Antibody side-chain swaps against a PqqD family chaperone

The target is a PqqD family peptide modification chaperone from an Actinomycetes bacterium, possibly just one domain of it.

Target sequence: MMPFADEVVRSGFVPIPGASVVAAYLDDEAVLYDTSSRHSALLNRTSMVIWSGCDGRATVSEICARVARLFSLPSTAVEADVEAAIRRFGESGFLHGVDPAPEMVPPDS

Starting antibody Fv, with each chain numbered sequentially: VH: QVQLVQSGAEVKKPGSSVKVSCKASGYTLTGLLLHWVRQAPGQGLEWMGVIIPGVNHQDYNQRFKGRVTITADESTSTAYMELSSLRSEDTAVYYCARTDFKSEAMAYWGQGTLVTVSS VL: DIVMTQTPLSLSVTPGQPASISCRSSRSLEFLFGNTELHWYLQKPGQSPQLLIYKASNRFIGVPDRFSGSGSGTDFTLKISRVEAEDVGVYYCSQSLKFPVTFGQGTKLEIK

In silico complex, binder last:
Amino acid sequence: MMPFADEVVRSGFVPIPGASVVAAYLDDEAVLYDTSSRHSALLNRTSMVIWSGCDGRATVSEICARVARLFSLPSTAVEADVEAAIRRFGESGFLHGVDPAPEMVPPDS
Amino acid sequence: QVQLVQSGAEVKKPGSSVKVSCKASGYTLTGLLLHWVRQAPGQGLEWMGVIIPGVNHQDYNQRFKGRVTITADESTSTAYMELSSLRSEDTAVYYCARTDFKSEAMAYWGQGTLVTVSS
Amino acid sequence: DIVMTQTPLSLSVTPGQPASISCRSSRSLEFLFGNTELHWYLQKPGQSPQLLIYKASNRFIGVPDRFSGSGSGTDFTLKISRVEAEDVGVYYCSQSLKFPVTFGQGTKLEIK
Repeated sequence: MMPFADEVVRSGFVPIPGASVVAAYLDDEAVLYDTSSRHSALLNRTSMVIWSGCDGRATVSEICARVARLFSLPSTAVEADVEAAIRRFGESGFLHGVDPAPEMVPPDS
Repeated sequence: QVQLVQSGAEVKKPGSSVKVSCKASGYTLTGLLLHWVRQAPGQGLEWMGVIIPGVNHQDYNQRFKGRVTITADESTSTAYMELSSLRSEDTAVYYCARTDFKSEAMAYWGQGTLVTVSS
Repeated sequence: DIVMTQTPLSLSVTPGQPASISCRSSRSLEFLFGNTELHWYLQKPGQSPQLLIYKASNRFIGVPDRFSGSGSGTDFTLKISRVEAEDVGVYYCSQSLKFPVTFGQGTKLEIK
């Protein structure tokens, strides 16, 4: 498996949703469910907007720009949060086949 | 306020099926998780499965070996759980429970439906 | 499947005294955005379960402040600072990290 926790979440990275991930949207919230791993997550509005950009076509930079526009913020103000959310989606197995690198998960963190 | 109202108690013979309904009032079923949980007399809670009504997708506890079918009818705000090939050890109170977004936990429970399986 | 283990399975408490219930999961319950996917339920005699504590430490609406939850990773604790007669019932921990949703065996709390 390809490690996810390295420099994966860079401005040019294109997050790809896992093939078995189902998303349901209600107003400004969402449910993610991975039918293969059976993990589920409920997403607030910000996380939902970030996830909707993880479509296999938009770069992290483009997702940041979309989030910034929707919340009327500069891209620099949302960049860390967008990158963190995408990393957590990947570490949770919701993004295409990429797991965290085993050496990137220290015992103490 | 959210209420889940379940169908009434049932007495069934081994080998038959039961279908328990769960009607939501004060909200729609769309977009959130609805679970089914059972409790045999004097025993703990056992998860049976879940439906995500907005996308009509289900996940089941493998311990039931495909005997459980969960469905939903959005037009009536009603979910159903059907358990087939009933055995005496399926005697239990069956609950539906809905996840609350903020807590991400089963915050709303139906009143329970007693299903008794006896010959 | 994630195994949830509660101790003790039965607890008899003098009114006004504290009570503590432990829950251990077979794997870490930490998930997206630093959430801990551990919840506590109370089932009073003859009633449906009710949510007490969500995400390890948050009291659900209407839950008295004598109830508190703590813990992270795999080890969690529910505490009642001063047990009252209305606290009688069976307490369950549960995880929402992945399906199947699993519960602890339950801890029956009684007044002595």

Every structure and outcome here is a computer prediction, and none is a laboratory measurement.

What happens with L:F99Q? (L: marks the antibody's light chain and H: its heavy chain; target residues have no prefix.) This phenylalanine lies in CDR-L3, and its partners are unknown because the starting design cannot be placed reliably on the target. The swap is expected to reduce affinity. The variant's placement is just as uncertain, so contacts cannot explain the loss, and the start remains the running best.

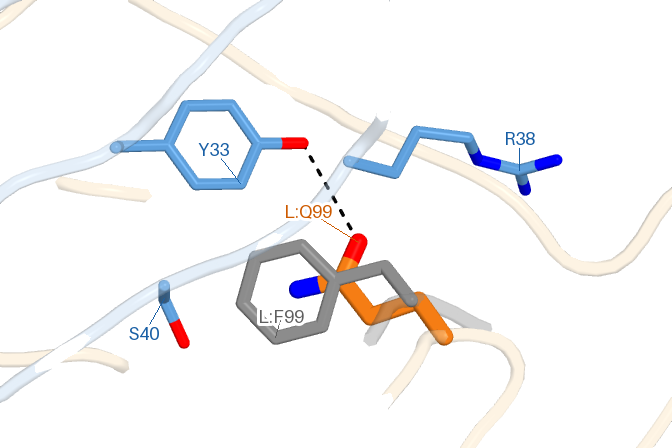
L:F99Q beside Y33, R38 and S40, with the old side chain gray, the new one orange and the target's residues blue. In every panel, a dashed line is a polar contact in that particular model; some don't hold up in repeat predictions, and the text doesn't count them.

How about H:E104S, which removes a negative charge from CDR-H3 while the glutamate's surroundings are still unresolved? Affinity is expected to be enhanced, and this variant becomes the running best. The complex now has a credible arrangement, in which the serine just grazes L42. So faint a contact suggests that the benefit comes from losing a longer, charged side chain that would be awkward near a hydrophobic surface.

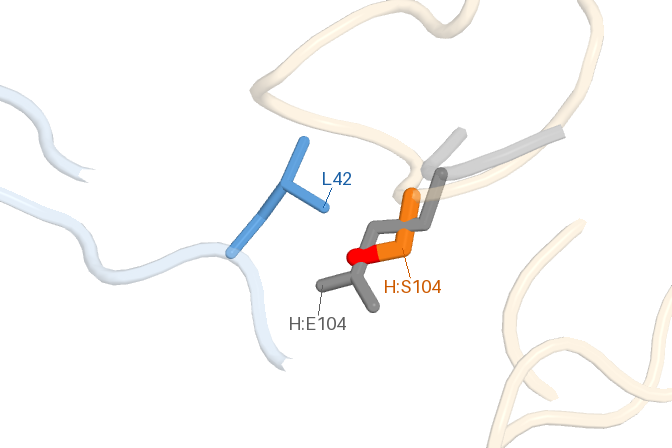
H:E104S beside target residue L42.

Can L:S28N matter, when this CDR-L1 serine makes no lasting contact with the target? The swap is expected to enhance affinity and is carried forward. The asparagine also stays clear of the target, so the contacts offer no explanation, though an effect on the loop's shape is conceivable.

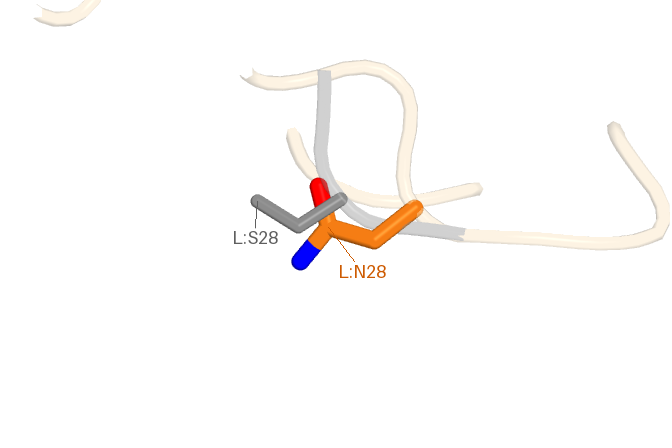
L:S28N, with no target residue near enough to draw.

What does L:K98S do in CDR-L3, where the lysine rests against H39? Reduced affinity is the expectation, and the lysine stays. Serine still touches H39, and the backbone of L:E30 gains a hydrogen bond to R88, but L:L97 slips away from H39. Perhaps the lysine's length or charge helps seat this loop.

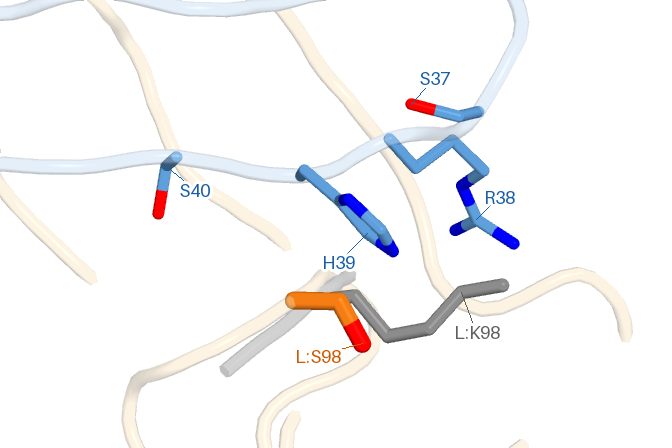
L:K98S with S37, R38, H39 and S40.

And L:F99S? In the running best, the phenylalanine lies against Y33, R38 and S40 and forms a backbone-to-backbone hydrogen bond with R38. This variant is expected to have reduced affinity and is set aside. Serine retains the R38 contacts and hydrogen-bonds to Y33, but the ring's packing against Y33 and S40 is gone, as is the backbone bond between L:L97 and S40. The ring may help hold the loop against the target's strand.

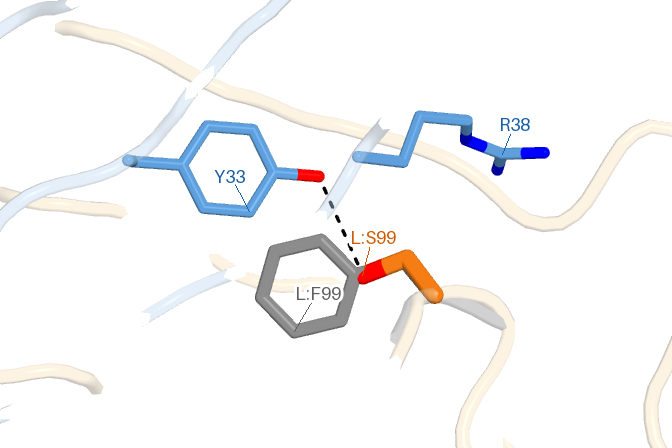
L:F99S with Y33 and R38, the earlier binder superimposed on the new pose.

What follows from L:L97R, given that this CDR-L3 leucine leans on H39 and bonds backbone to backbone with S40? Expected affinity is essentially unchanged, so the running best stands. Arginine preserves both interactions and adds a salt bridge to E103, while L:L32 picks up A41 and L:K98 picks up R38. E103 lies near the end of the target chain, where mobility and exposure to water could make an ion pair worth little.

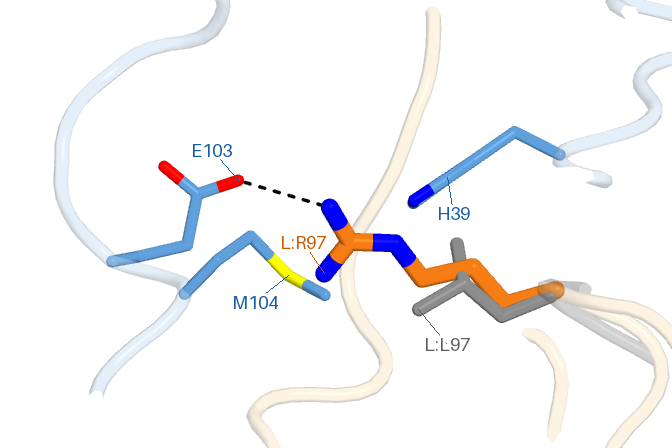
L:L97R with H39, E103 and M104, the earlier binder superimposed on the new pose.

How does L:F99V fare, with a small branched hydrocarbon replacing the ring that meets Y33, R38 and S40? It is expected to reduce affinity sharply and is not kept. Valine holds on to Y33 and R38, including the backbone bond, but no longer reaches S40. Although L:L32 gains A41 and L:K98 gains R38, the backbone hydrogen bonds from L:L97 to S40 and from H:Y60 to R38 disappear. A change of shape here seems to unsettle contacts made by both antibody chains.

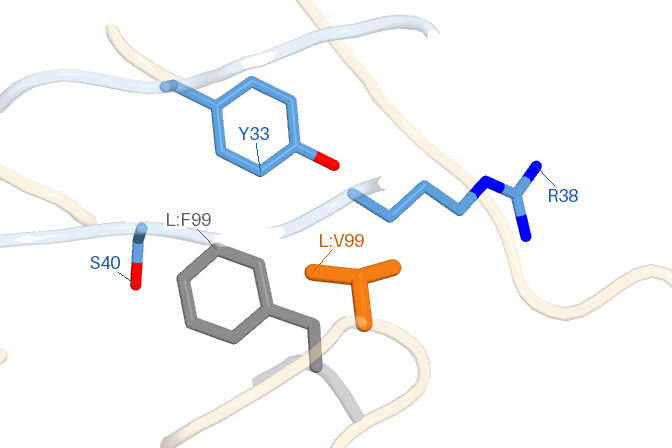
L:F99V with Y33, R38 and S40.

What of L:K98L, which puts an uncharged, branched side chain where lysine lies against H39? A large reduction in affinity is expected, so lysine remains. Leucine meets H39 too, and the contacts leave the drop unexplained. Taken with the serine variant, this suggests that lysine's charge or flexible reach matters beyond simply touching the histidine.

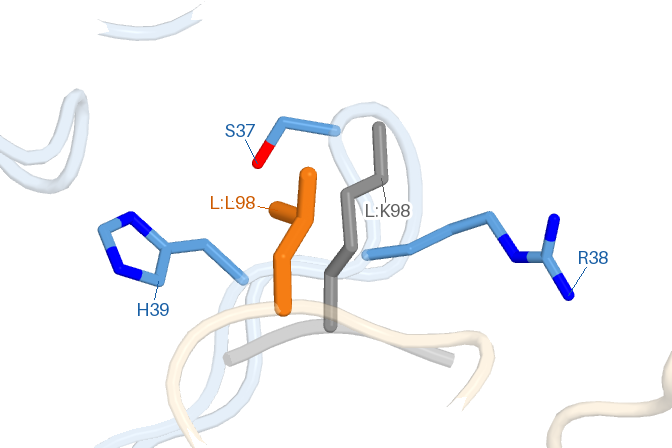
L:K98L with S37, R38 and H39.

Where does L:F99L lead, offering Y33, R38 and S40 a hydrophobic side chain closer to phenylalanine in size? Here the expectation is greatly reduced affinity, and the running best holds. Leucine keeps the Y33 and R38 contacts but loses S40, and the backbone bond from L:L97 to S40 breaks again. Since leucine and valine are predicted to cost more than serine, hydrophobicity alone cannot be the explanation; the flat aromatic shape probably counts.

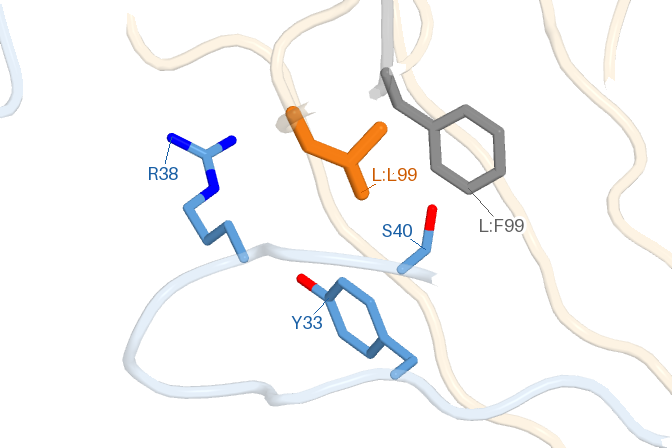
L:F99L with Y33, R38 and S40.

With R38 among that phenylalanine's partners, alongside Y33 and S40, what would L:F99E do? The swap is expected to reduce affinity steeply and is dropped. The variant has no dependable placement, so no salt bridge can be claimed. Plausibly, a nearby positive charge cannot make up for losing the ring and putting a carboxylate in a packed site.

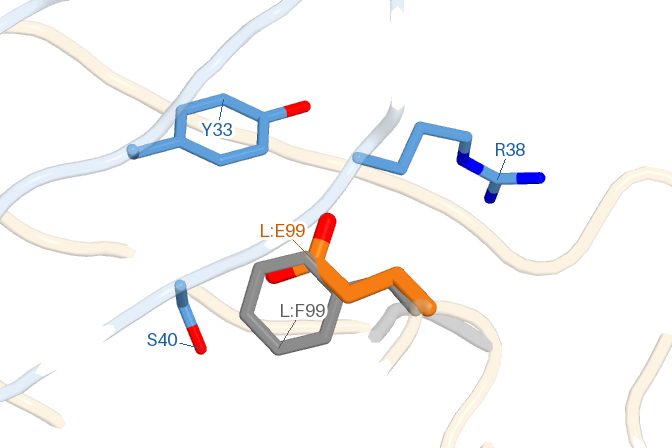
L:F99E with Y33, R38 and S40, the variant superimposed on the earlier design's pose.

What comes of L:F31P in CDR-L1, where the phenylalanine nestles among H39, A41, S92 and F94? The expected result is reduced affinity, and phenylalanine is retained. Proline makes no steady contact, and its neighbours suffer too: L:L32 loses R88 and F89, and L:F33 loses A85. Removing the ring and constraining the backbone could both draw the loop away from the target's helix; this swap cannot separate the two effects.

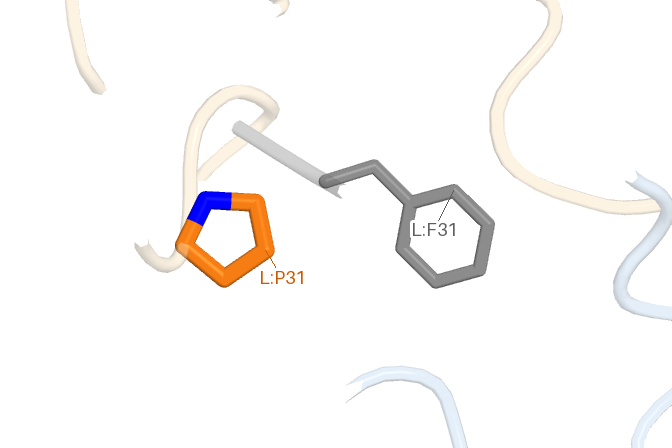
L:F31P, the earlier binder superimposed on the new pose, with no target residue near enough to draw.

How much does one extra methylene matter in H:D59E? This CDR-H2 aspartate packs against Y33, hydrogen-bonds to it and forms a salt bridge with R38. Affinity is expected to be heavily reduced, so aspartate stays. With glutamate, the complex can no longer be positioned with confidence. The charge is the same, which suggests that engaging Y33 and R38 together depends on the shorter reach.

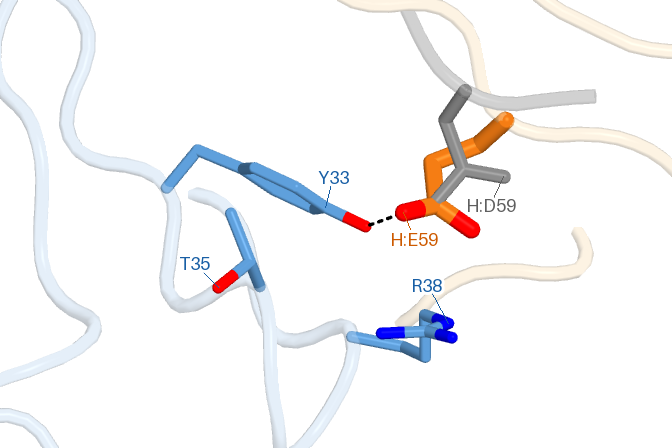
H:D59E with Y33, T35 and R38.

Now take H:G31D: what happens where a CDR-H1 glycine only brushes L26 and V31? This swap is expected to reduce affinity and is left behind. Aspartate skims L26 and loses V31. A carboxylate gains little beside hydrophobic side chains, and the loop may also need glycine's backbone freedom.

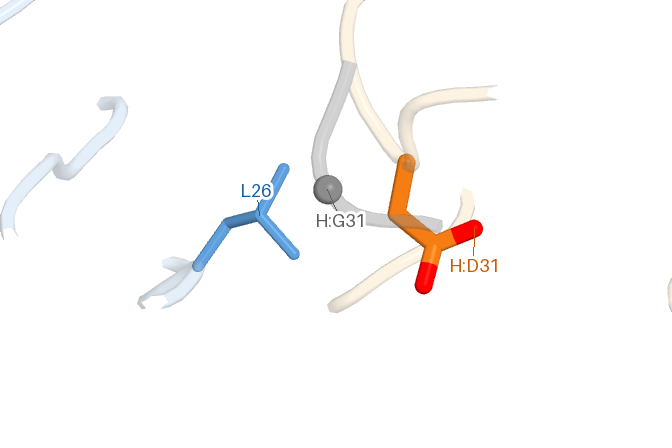
H:G31D beside L26.

What about L:L97V, shortening the leucine that lies against H39 and shares a backbone hydrogen bond with S40? It is expected to enhance affinity greatly, and the variant becomes the running best. Valine gives up H39 but keeps the S40 bond, and the backbone of L:L32 gains a hydrogen bond to R88. Valine favors an extended backbone, so it may steady the pairing with S40 while letting CDR-L1 settle against the helix.

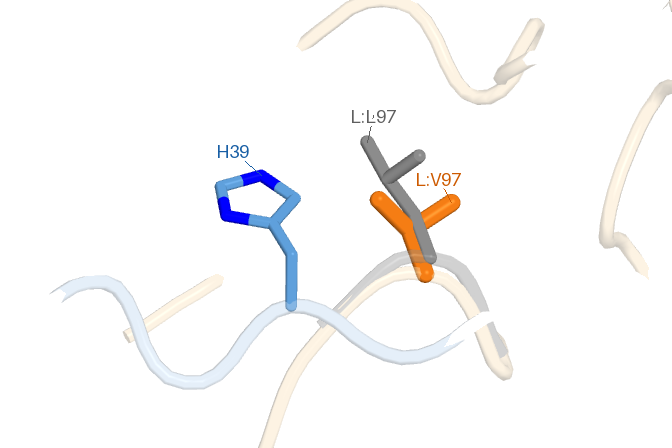
L:L97V beside H39.

Does H:M106I make a difference, at a CDR-H3 methionine with no persistent target contact? Affinity is expected to stay about level, and the swap is not adopted. Isoleucine does not engage the target either, so this position seems to tolerate an exchange of hydrophobic side chains.

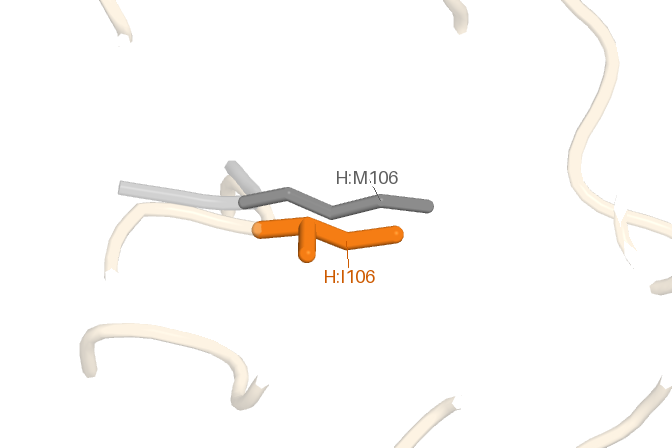
H:M106I, with no target residue near enough to draw.

The best design overall carries H:E104S + L:S28N + L:L97V. It has a confidently modelled interface and is expected to have much higher affinity than the start.

Final sequence: VH: QVQLVQSGAEVKKPGSSVKVSCKASGYTLTGLLLHWVRQAPGQGLEWMGVIIPGVNHQDYNQRFKGRVTITADESTSTAYMELSSLRSEDTAVYYCARTDFKSSAMAYWGQGTLVTVSS VL: DIVMTQTPLSLSVTPGQPASISCRSSRNLEFLFGNTELHWYLQKPGQSPQLLIYKASNRFIGVPDRFSGSGSGTDFTLKISRVEAEDVGVYYCSQSVKFPVTFGQGTKLEIK

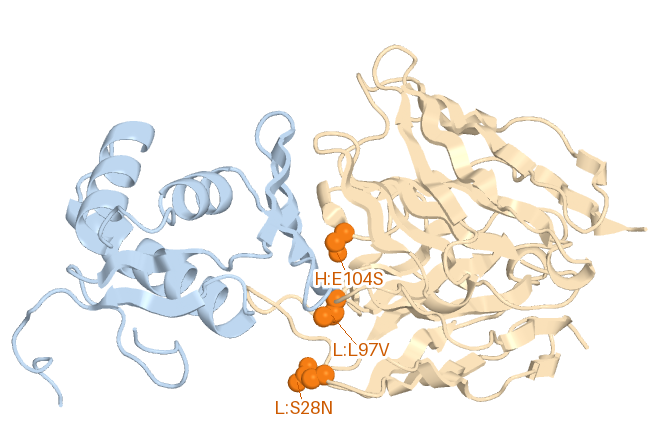
The whole final complex, with the target pale blue, the binder pale orange and the side chains that differ from the start as orange spheres.

So what does this target want from a binder? The predictions favor a CDR-L3 that pairs its backbone with the strand at R38 and S40. That loop does best with compact valine at L:97, lysine at L:98 against H39, and phenylalanine at L:99 against Y33, R38 and S40. The heavy chain grips the same site through the short acidic side chain of H:D59 and the backbone of H:Y60, while L:R27 hydrogen-bonds to H39.

Around this core, the modelled interface is largely hydrophobic. L:F31, L:L32 and L:F33 cover the patch that includes A41, A85, R88, F89 and F94. H:L32, H:L33, H:I52 and H:V55 lie along the strands bearing V22, A24, L26, V31 and Y33, and H:F101 reaches E29, L42, L43 and N44. Of these hydrophobic residues only L:F31 is varied, so the others' roles rest on the structure alone. At the margins, the predictions prefer serine at H:104, glycine at H:31 and asparagine at L:28.

They argue against giving up the rings at L:99 and L:31, lengthening the acid at H:59, trading the lysine at L:98 for serine or leucine, and placing acidic side chains near L26 or L42. An added salt bridge or hydrogen bond does not by itself raise predicted affinity; well-fitted side chains and intact backbone pairing appear to matter more.